# Editing a minibinder against a small heat shock protein

The target was a small heat shock protein from Lactobacillaceae. Its binding site combined a long helical stretch, bearing both hydrophobic and charged side chains, with a neighboring group of strands.

Target sequence: MRQQLFGHHLDDLLKPTKLLKRAHREAENVLNAHVGMKTDVVEHDDDYTVTAELPGFDKDAITVKYADEWLTIRAHRSQDDRNDDGRVLHRERMDADFTRKFHLTNVVREEIQAHYQAGLLTVTLPKTVADSEGKIEIQ

The starting design, a 92-residue minibinder, met the site with two helices.

Starting sequence: NEGLSPGEREEERSRERHRREQREYELAILADLRDEAEDAVNANMRGIRRLRREFRDSPEALRQIAAFERYVLDNRAAFKRVHAMALAVVLQ

Modelled complex:
């Protein structure tokens, strides 16, 4: 494409093109997170348990954050992080950047625990205790 | 329905509420992305129409504009396919 011919129009064409490609990538991320990071959320009396399947990720490539009543799980895997000087003959392991967010209320942030083992991330989020302790015993 | 105790009914309501909230959140994301993509395509089409008017006497420019329009429409089609697949998995 001759960019000199369209030079003064370049910003008018490039910005919407970048936005369209970004929207495509973000929709792809939603799809891939559903397919590649299957997640169960279970509420118990005293906590929530969130279980996400993340096979093939390093623990250091997984981020768990809780803020503003939202649990965010992010997992990143890049092919470029491997020391691979050879010629690729076949590739099925794709780069991954998965993000899932879940609305979980009444959580004690300081007591959240996360464990990653055998490709399974488990996050336990204790809930706040119902206030029944204001009752005064009569002796 | 006699099948559920009061505690089981509350657990079922909680699960239904959480499923609904998660679905609504993800659907809102996909709707925003669709709107962004539509706005971007519309902006490109406005730019293409302007270029066609400005360069209407140049067959070479008109060929380049047509190639760019095809590129935009191909990108829109690709987005629509991925968006539809994402919508399907969110609605499962």
């Amino acid at each position: 494409m001759r960019q000199q011919l369209f030079g003064h129009h370049l910003d008018d064409l490039l910005k919407p093109t970048k936005l369209l490609k970004r929207a495509h990538r973000e929709a792809e991320n939603v799809l891939n997170a559903h397919v590649g990071m299957k997640t169960d959320v279970v509420e118990h009396d005293d906590d929530y348990t969130v279980t996400a399947e993340l096979p093939g990720f390093d623990k250091d490539a997984i981020t768990v954050k809780y803020a503003d009543e939202w649990l965010t799980i992010r997992a990143h895997r890049s092919q470029d992080d491997r020391n691979d000087d050879g010629r690729v003959l076949h590739r099925e392991r794709m780069d991954a950047d998965f993000t899932r967010k879940f609305h979980l209320t009444n959580v004690v942030r300081e007591e959240i625990q996360a464990h990653y083992q055998a490709g399974l991330l488990t996050v336990t989020l204790p809930k706040t205790v119902a206030d029944s302790e204001g009752k005064i015993e009569i002796q | 329905n006699e099948g559920l105790s009061p505690g089981e009914r509350e657990e079922e309501r909680s699960r239904e509420r959480h499923r609904r909230e998660q679905r609504e959140y993800e659907l809102a994301i996909l709707a925003d992305l669709r709107d962004e993509a539509e706005d971007a395509v519309n902006a490109n089409m406005r730019g293409i129409r302007r270029l066609r008017r400005e360069f209407r006497d140049s067959p070479e420019a008109l060929r380049q504009i047509a190639a760019f329009e095809r590129y935009v429409l191909d990108n829109r089609a690709a987005f629509k396919r991925v968006h539809a697949m994402a919508l399907a998995v969110v609605l499962q």

Each mutant was built from the working design, the best one found up to that point, and compared with it. All structures and outcomes were computed from predicted interfaces rather than measured.

## F68→Y and A86→I

This mutant was expected to bind more weakly than the starting design. On the binder's second helix, F68 had rested against target M1 and L13. Tyrosine met L10 and L13, and hydrogen-bonded to T17 and the L13 backbone. I86 extended alanine's contact with target L31 to A27 and V30. However, the first helix lost contacts with target P16, A23 and V30, suggesting that added bulk on one helix unseated the other. Both edits were dropped.

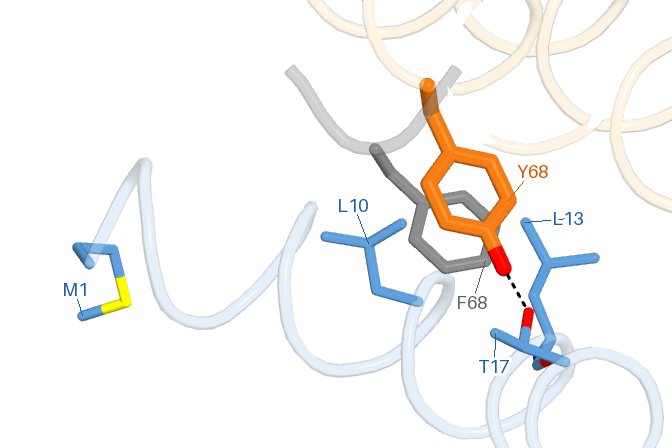
F68→Y is shown with the old side chain in gray, the new one in orange and target M1, L10, L13 and T17 in blue. These views use one predicted model apiece and draw its polar contacts as dashes; the discussion ignores those that don't recur across predictions.

## L30→W, A78→Q and A86→I

The predicted binding outlook for this mutant was strongly negative. Binder L30 and A86 had lain against target V30 and L31, respectively, while A78 grazed target H24. The mutant could not be placed reliably on the target. Two enlarged side chains may have crowded the same patch, but no single edit could be blamed, and none was kept.

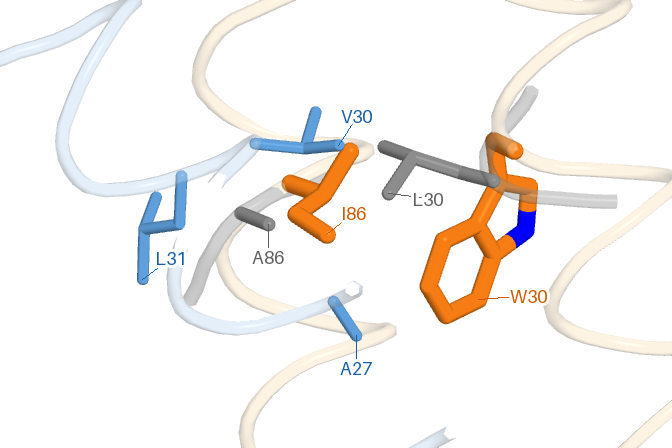
A86→I and L30→W are shown with target A27, V30 and L31.

## E54→N

When E54→N was modeled, the complex was about as stable as before. On the first helix, glutamate had hydrogen-bonded to target H9, which the shorter asparagine scarcely reached. Binder S14 also lost its bond to target E43. Neither bond appeared essential, and the working design stayed unchanged.

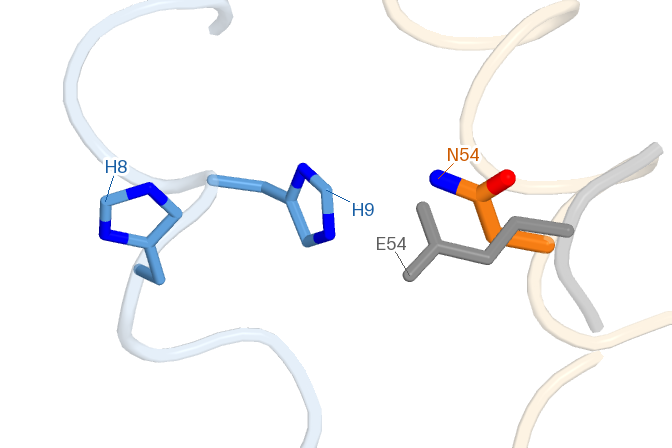
E54→N is shown with target H8 and H9.

## E21→I

In the E21→I mutant, predicted binding was stronger than in the working design. Glutamate at this first-helix position had made no lasting contact. Isoleucine settled against target W70 and H103, and binder H18 gained a hydrogen bond to the H103 backbone. A branched hydrocarbon probably suited those rings better than a carboxylate, which is costly to remove from water. The edit was carried forward.

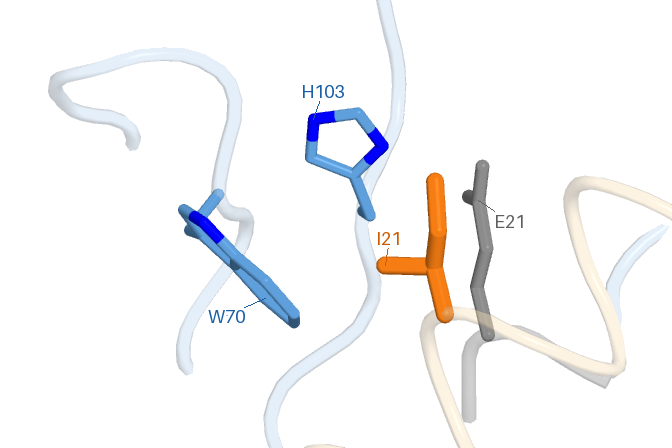
E21→I is shown with target W70 and H103.

## E26→Y and A40→F

With these first-helix edits, predicted binding went up. Binder E26 had formed a salt bridge with target R100 and a hydrogen bond with H34. Tyrosine gave up both, but stayed against H34 and hydrogen-bonded to the target's K101 backbone. F40 touched target P16, L19 and L20, as alanine had in the working design.

Elsewhere, contacts formed with target L5, T17 and A23, while a salt bridge to D12 and a contact with V30 disappeared. The new backbone bond may have helped, although neither edit was tested alone. Both entered the working design.

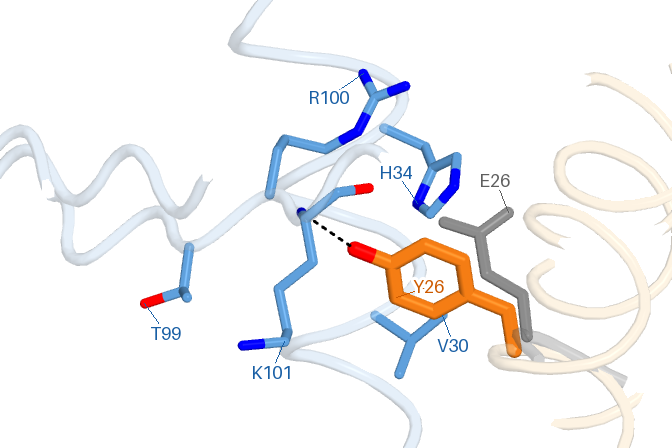
E26→Y is shown with target V30, H34, T99, R100 and K101.

## A37→W and N75→K

This pair was predicted to disfavor complex formation. Binder A37 had only brushed target L20, whereas tryptophan pressed against L20 and A23. On the second helix, lysine lost asparagine's contact with L20. Despite a new salt bridge to target R22 and packing against L14, binder V41, A43 and N44 each lost an interaction. The large ring may have displaced its neighbors, or the charge may have suited the leucine surface poorly. Neither edit was kept.

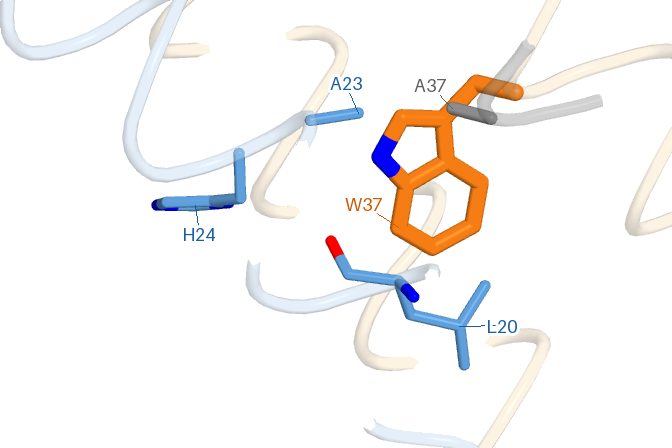
A37→W is shown with target L20, A23 and H24.

## L51→H and F55→Y

This mutant was expected to bind about as tightly as the working design. Late in the first helix, H51 retained leucine's contacts with target H9 and L13 but lost F6. Y55 packed against target L5 and H9, which phenylalanine had only skimmed, and hydrogen-bonded to H9. Binder R50 also regained its salt bridge with target D12. Gains and losses seemed to cancel, and the edits were set aside.

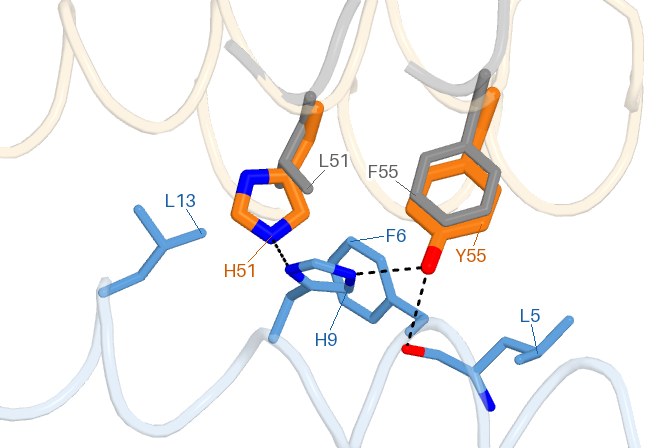
L51→H and F55→Y are shown with target L5, F6, H9 and L13.

## H18→F

The computed binding outlook for H18→F was neutral. Facing the target's strands, histidine had touched Y48 and hydrogen-bonded to the H103 backbone. Phenylalanine, whose ring has no polar atoms, lay against target V41 instead, and binder L30 picked up target A27. New packing may have offset the lost bond. The working design retained H18.

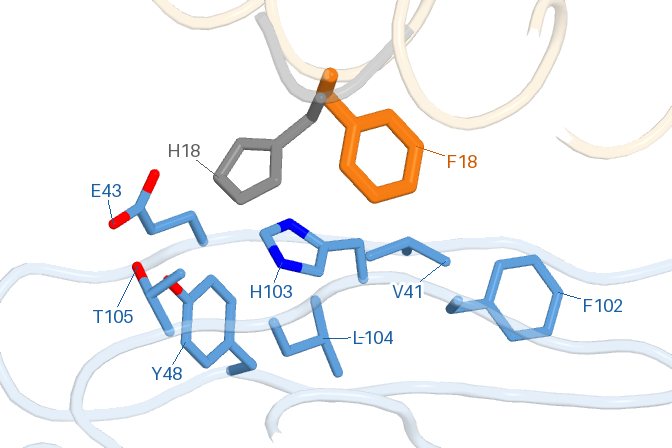
H18→F is shown with target residues including V41, E43, Y48 and H103.

## Y26→L and F55→T

When this pair was modeled, the complex was greatly destabilized, and no dependable arrangement emerged. Leucine lacked the hydroxyl with which binder Y26 could bond to the target's K101 backbone, as well as the ring that had lain against H34. Since binder F55 had only grazed target L5 and H9, position 26 was the likelier cause, though unproven. Both edits were discarded.

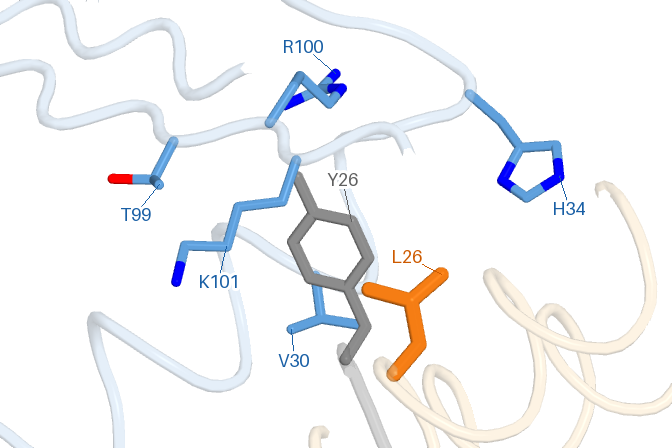
Y26→L is shown with target V30, H34, T99, R100 and K101.

## R76→L

In the R76→L mutant, predicted binding was about as strong as in the working design. At this second-helix position, both side chains scarcely reached target L20, so leucine probably buried little extra surface. Binder E54 gained a backbone hydrogen bond with target R2, while binder Q64 lost target L5. The edit was not retained.

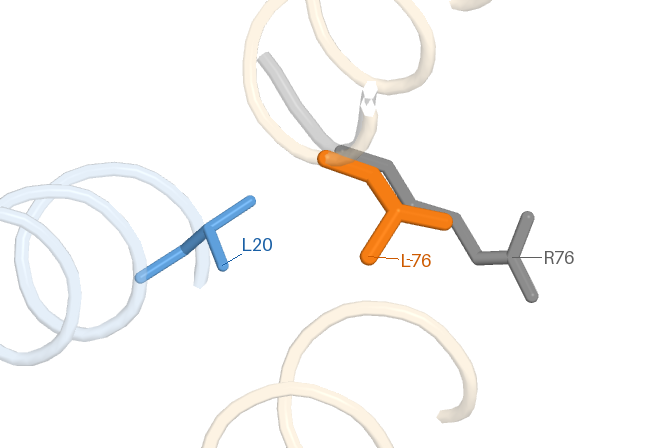
R76→L is shown with target L20.

## I29→Q, F40→S and A86→R

With these edits, predicted binding fell sharply. Binder F40 had covered target P16, L19 and L20, binder A86 had met target L31, and binder I29 had brushed target V30. The mutant had no trustworthy placement from which to read contacts. Putting polar or charged groups opposite these nonpolar surfaces plausibly cost hydrophobic burial, and arginine may also have been too large. None was kept.

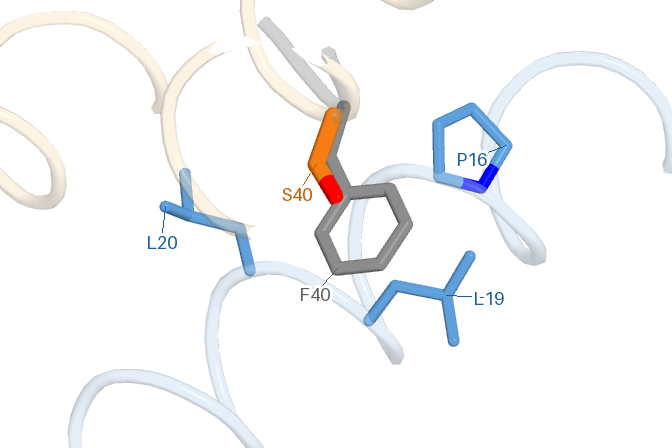
F40→S is shown with target P16, L19 and L20.

## I48→F

I48→F was predicted to disfavor complex formation strongly. On the first helix, isoleucine had made only glancing contact with target L13, and phenylalanine packed against it more fully. The contacts did not explain the decline, but they showed that fuller packing at one position need not improve the whole interface. I48 stayed.

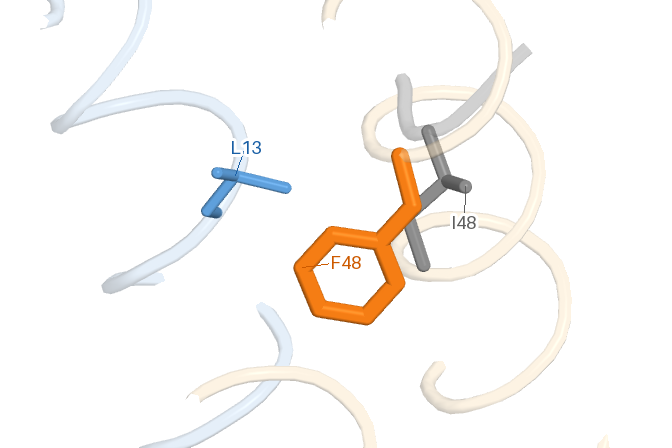
I48→F is shown with target L13.

## Y25→F, G47→S and V82→M

This mutant was expected to bind far more weakly than the working design. Binder Y25 had rested on target W70 and K101, but phenylalanine held no stable contact. Nearby, binder Q22 and Y26 lost their hydrogen bonds to the target backbone. S47, like glycine, hardly reached the target, and M82 kept valine's partners, target H24, A27 and E28. The losses clustered around position 25, hinting that its hydroxyl mattered, although that edit was not isolated. All were dropped.

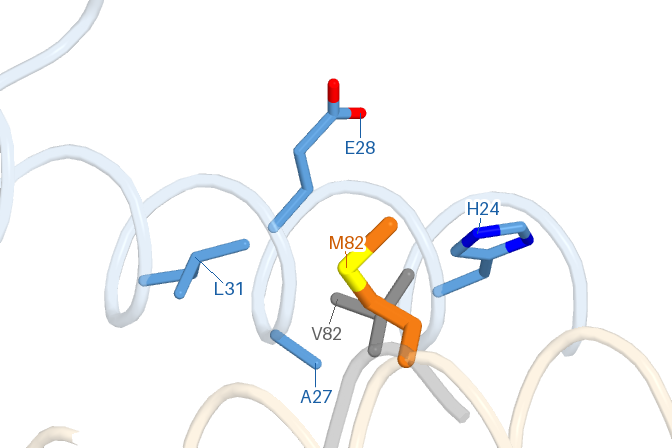
V82→M is shown with target H24, A27, E28 and L31.

## Q22→M, Y26→A and F40→L

The modeled binding outlook for this mutant was strongly negative. M22 lost glutamine's contact with target F102 and its bond to the H103 backbone. A26 lost the bond to target K101 and only grazed V30 and H34, whereas L40 kept phenylalanine's partners. The binder shifted, gaining target V35 while its own I21 and Y25 left target W70. Removing the backbone bonds had probably loosened its hold on the strands. The working design was unchanged.

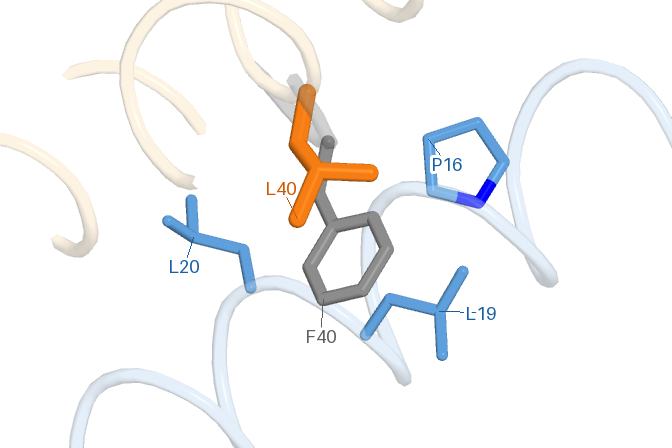
F40→L is shown with target P16, L19 and L20, with the old binder superimposed on the new pose.

## F40→A, N75→L and M85→Q

When these edits were modeled, the complex was stabilized. A40 kept target P16 and L20 while releasing L19. L75 added target K21 to asparagine's contact with L20, and Q85 lay against target L31 as methionine had. Leucine plausibly suited L20 and the hydrocarbon stem of K21, though no edit could be credited alone.

Farther away, binder E11 gained packing against target V42 and a hydrogen bond to H44, and binder S14 bonded to the target's E43 backbone. Meanwhile, binder I21 left target W70 and H103, and binder Q22 lost its H103 bond. The local contacts did not explain these distant changes. All three edits were carried forward.

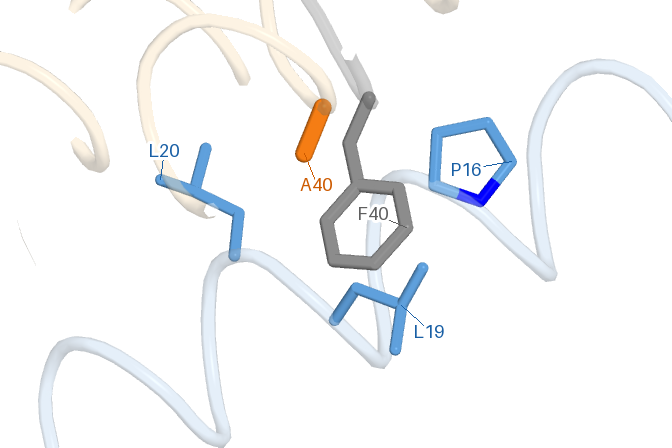
F40→A is shown with target P16, L19 and L20.

## H18→E

In the H18→E mutant, predicted binding was far weaker than in the working design. There, histidine had packed against target V41 and Y48 and hydrogen-bonded to E43. Glutamate merely skimmed target H103 and T105. Binder E11 and S14 lost their new interactions, although I21 recovered target W70. Because uncharged phenylalanine had been tolerated earlier, repulsion from target E43 was a plausible cause. H18 was retained.

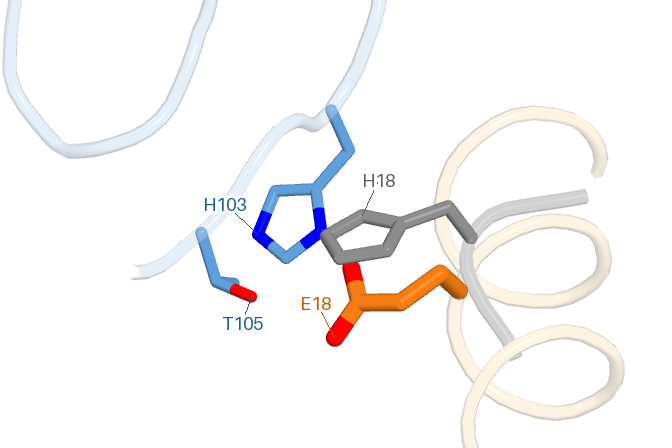
H18→E is shown with target H103 and T105, with the old binder superimposed on the new pose.

## E11→D, I29→M and L30→F

With these first-helix edits, predicted binding dropped steeply. D11 lost glutamate's contacts with target V42 and H44. M29, like isoleucine, hardly met target V30, while F30 added target A27 to leucine's contact with V30. Binder S14 and R15 lost interactions with target E43 and D40, respectively, although contacts with W70 and H103 returned. Aspartate, one methylene shorter, may have lacked the necessary reach, or the new ring may have moved the helix. None was kept.

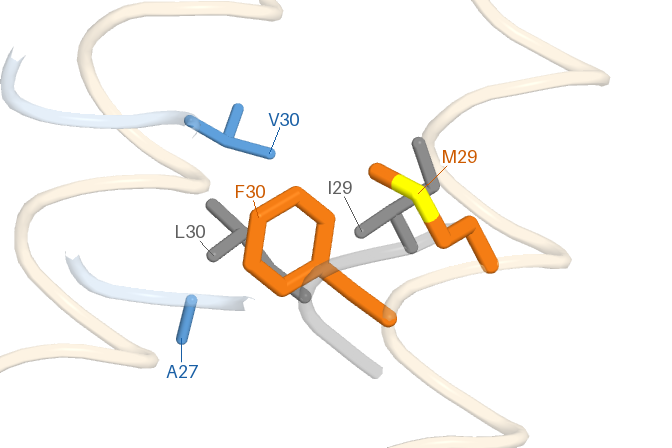
L30→F and I29→M are shown with target A27 and V30.

## The final design: E21→I, E26→Y, N75→L and M85→Q

The best design was the F40→A, N75→L and M85→Q mutant, which inherited I21 and Y26 and restored the original A40. It was predicted to bind far better than the starting design, with a confidently modeled interface.

Final sequence: NEGLSPGEREEERSRERHRRIQREYYLAILADLRDEAEDAVNANMRGIRRLRREFRDSPEALRQIAAFERYVLDLRAAFKRVHAQALAVVLQ

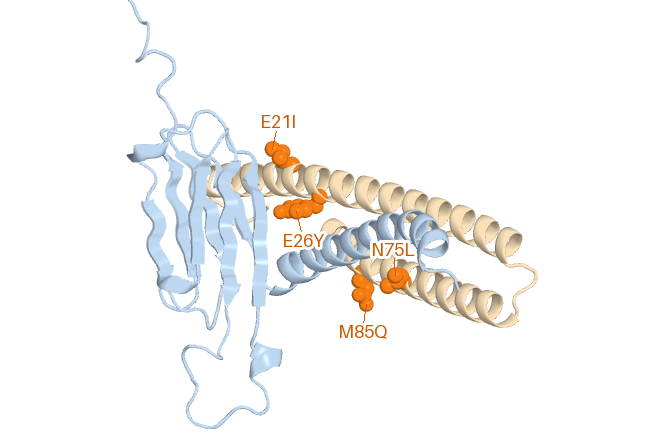
The final complex is shown with the target in pale blue, the binder in pale orange and side chains that differ from the start as orange spheres.

## What the target wanted from a binder

At the target's strands, the predictions favored hydrogen-bonding side chains and rings. Binder E11, S14, R15, R17 and H18 engaged the acidic stretch from target D40 to H44. Binder Q22 and Y26 bonded to the target's K101 backbone, and Y25 lay against target W70 and K101. Isoleucine was favored over glutamate at binder position 21, although its contacts did not persist in the final model.

Along the target's helical stretch, the predictions favored mostly nonpolar packing: binder L51 and F68 against target L13, binder A40, V41 and L75 against L20, binder L33, F79 and V82 around A27, and binder L30, A86 and V89 against V30 or L31. Binder positions 54 and 76 tolerated the edits tried.

The predictions argued most directly against a negative charge at binder position 18 and phenylalanine at 48. Less certainly, because the edits came in groups, they disfavored shortening E11, removing hydrogen-bonding groups at 22, 25 or 26, adding bulk at 30, 37 or 86, and placing charges opposite the target's leucines.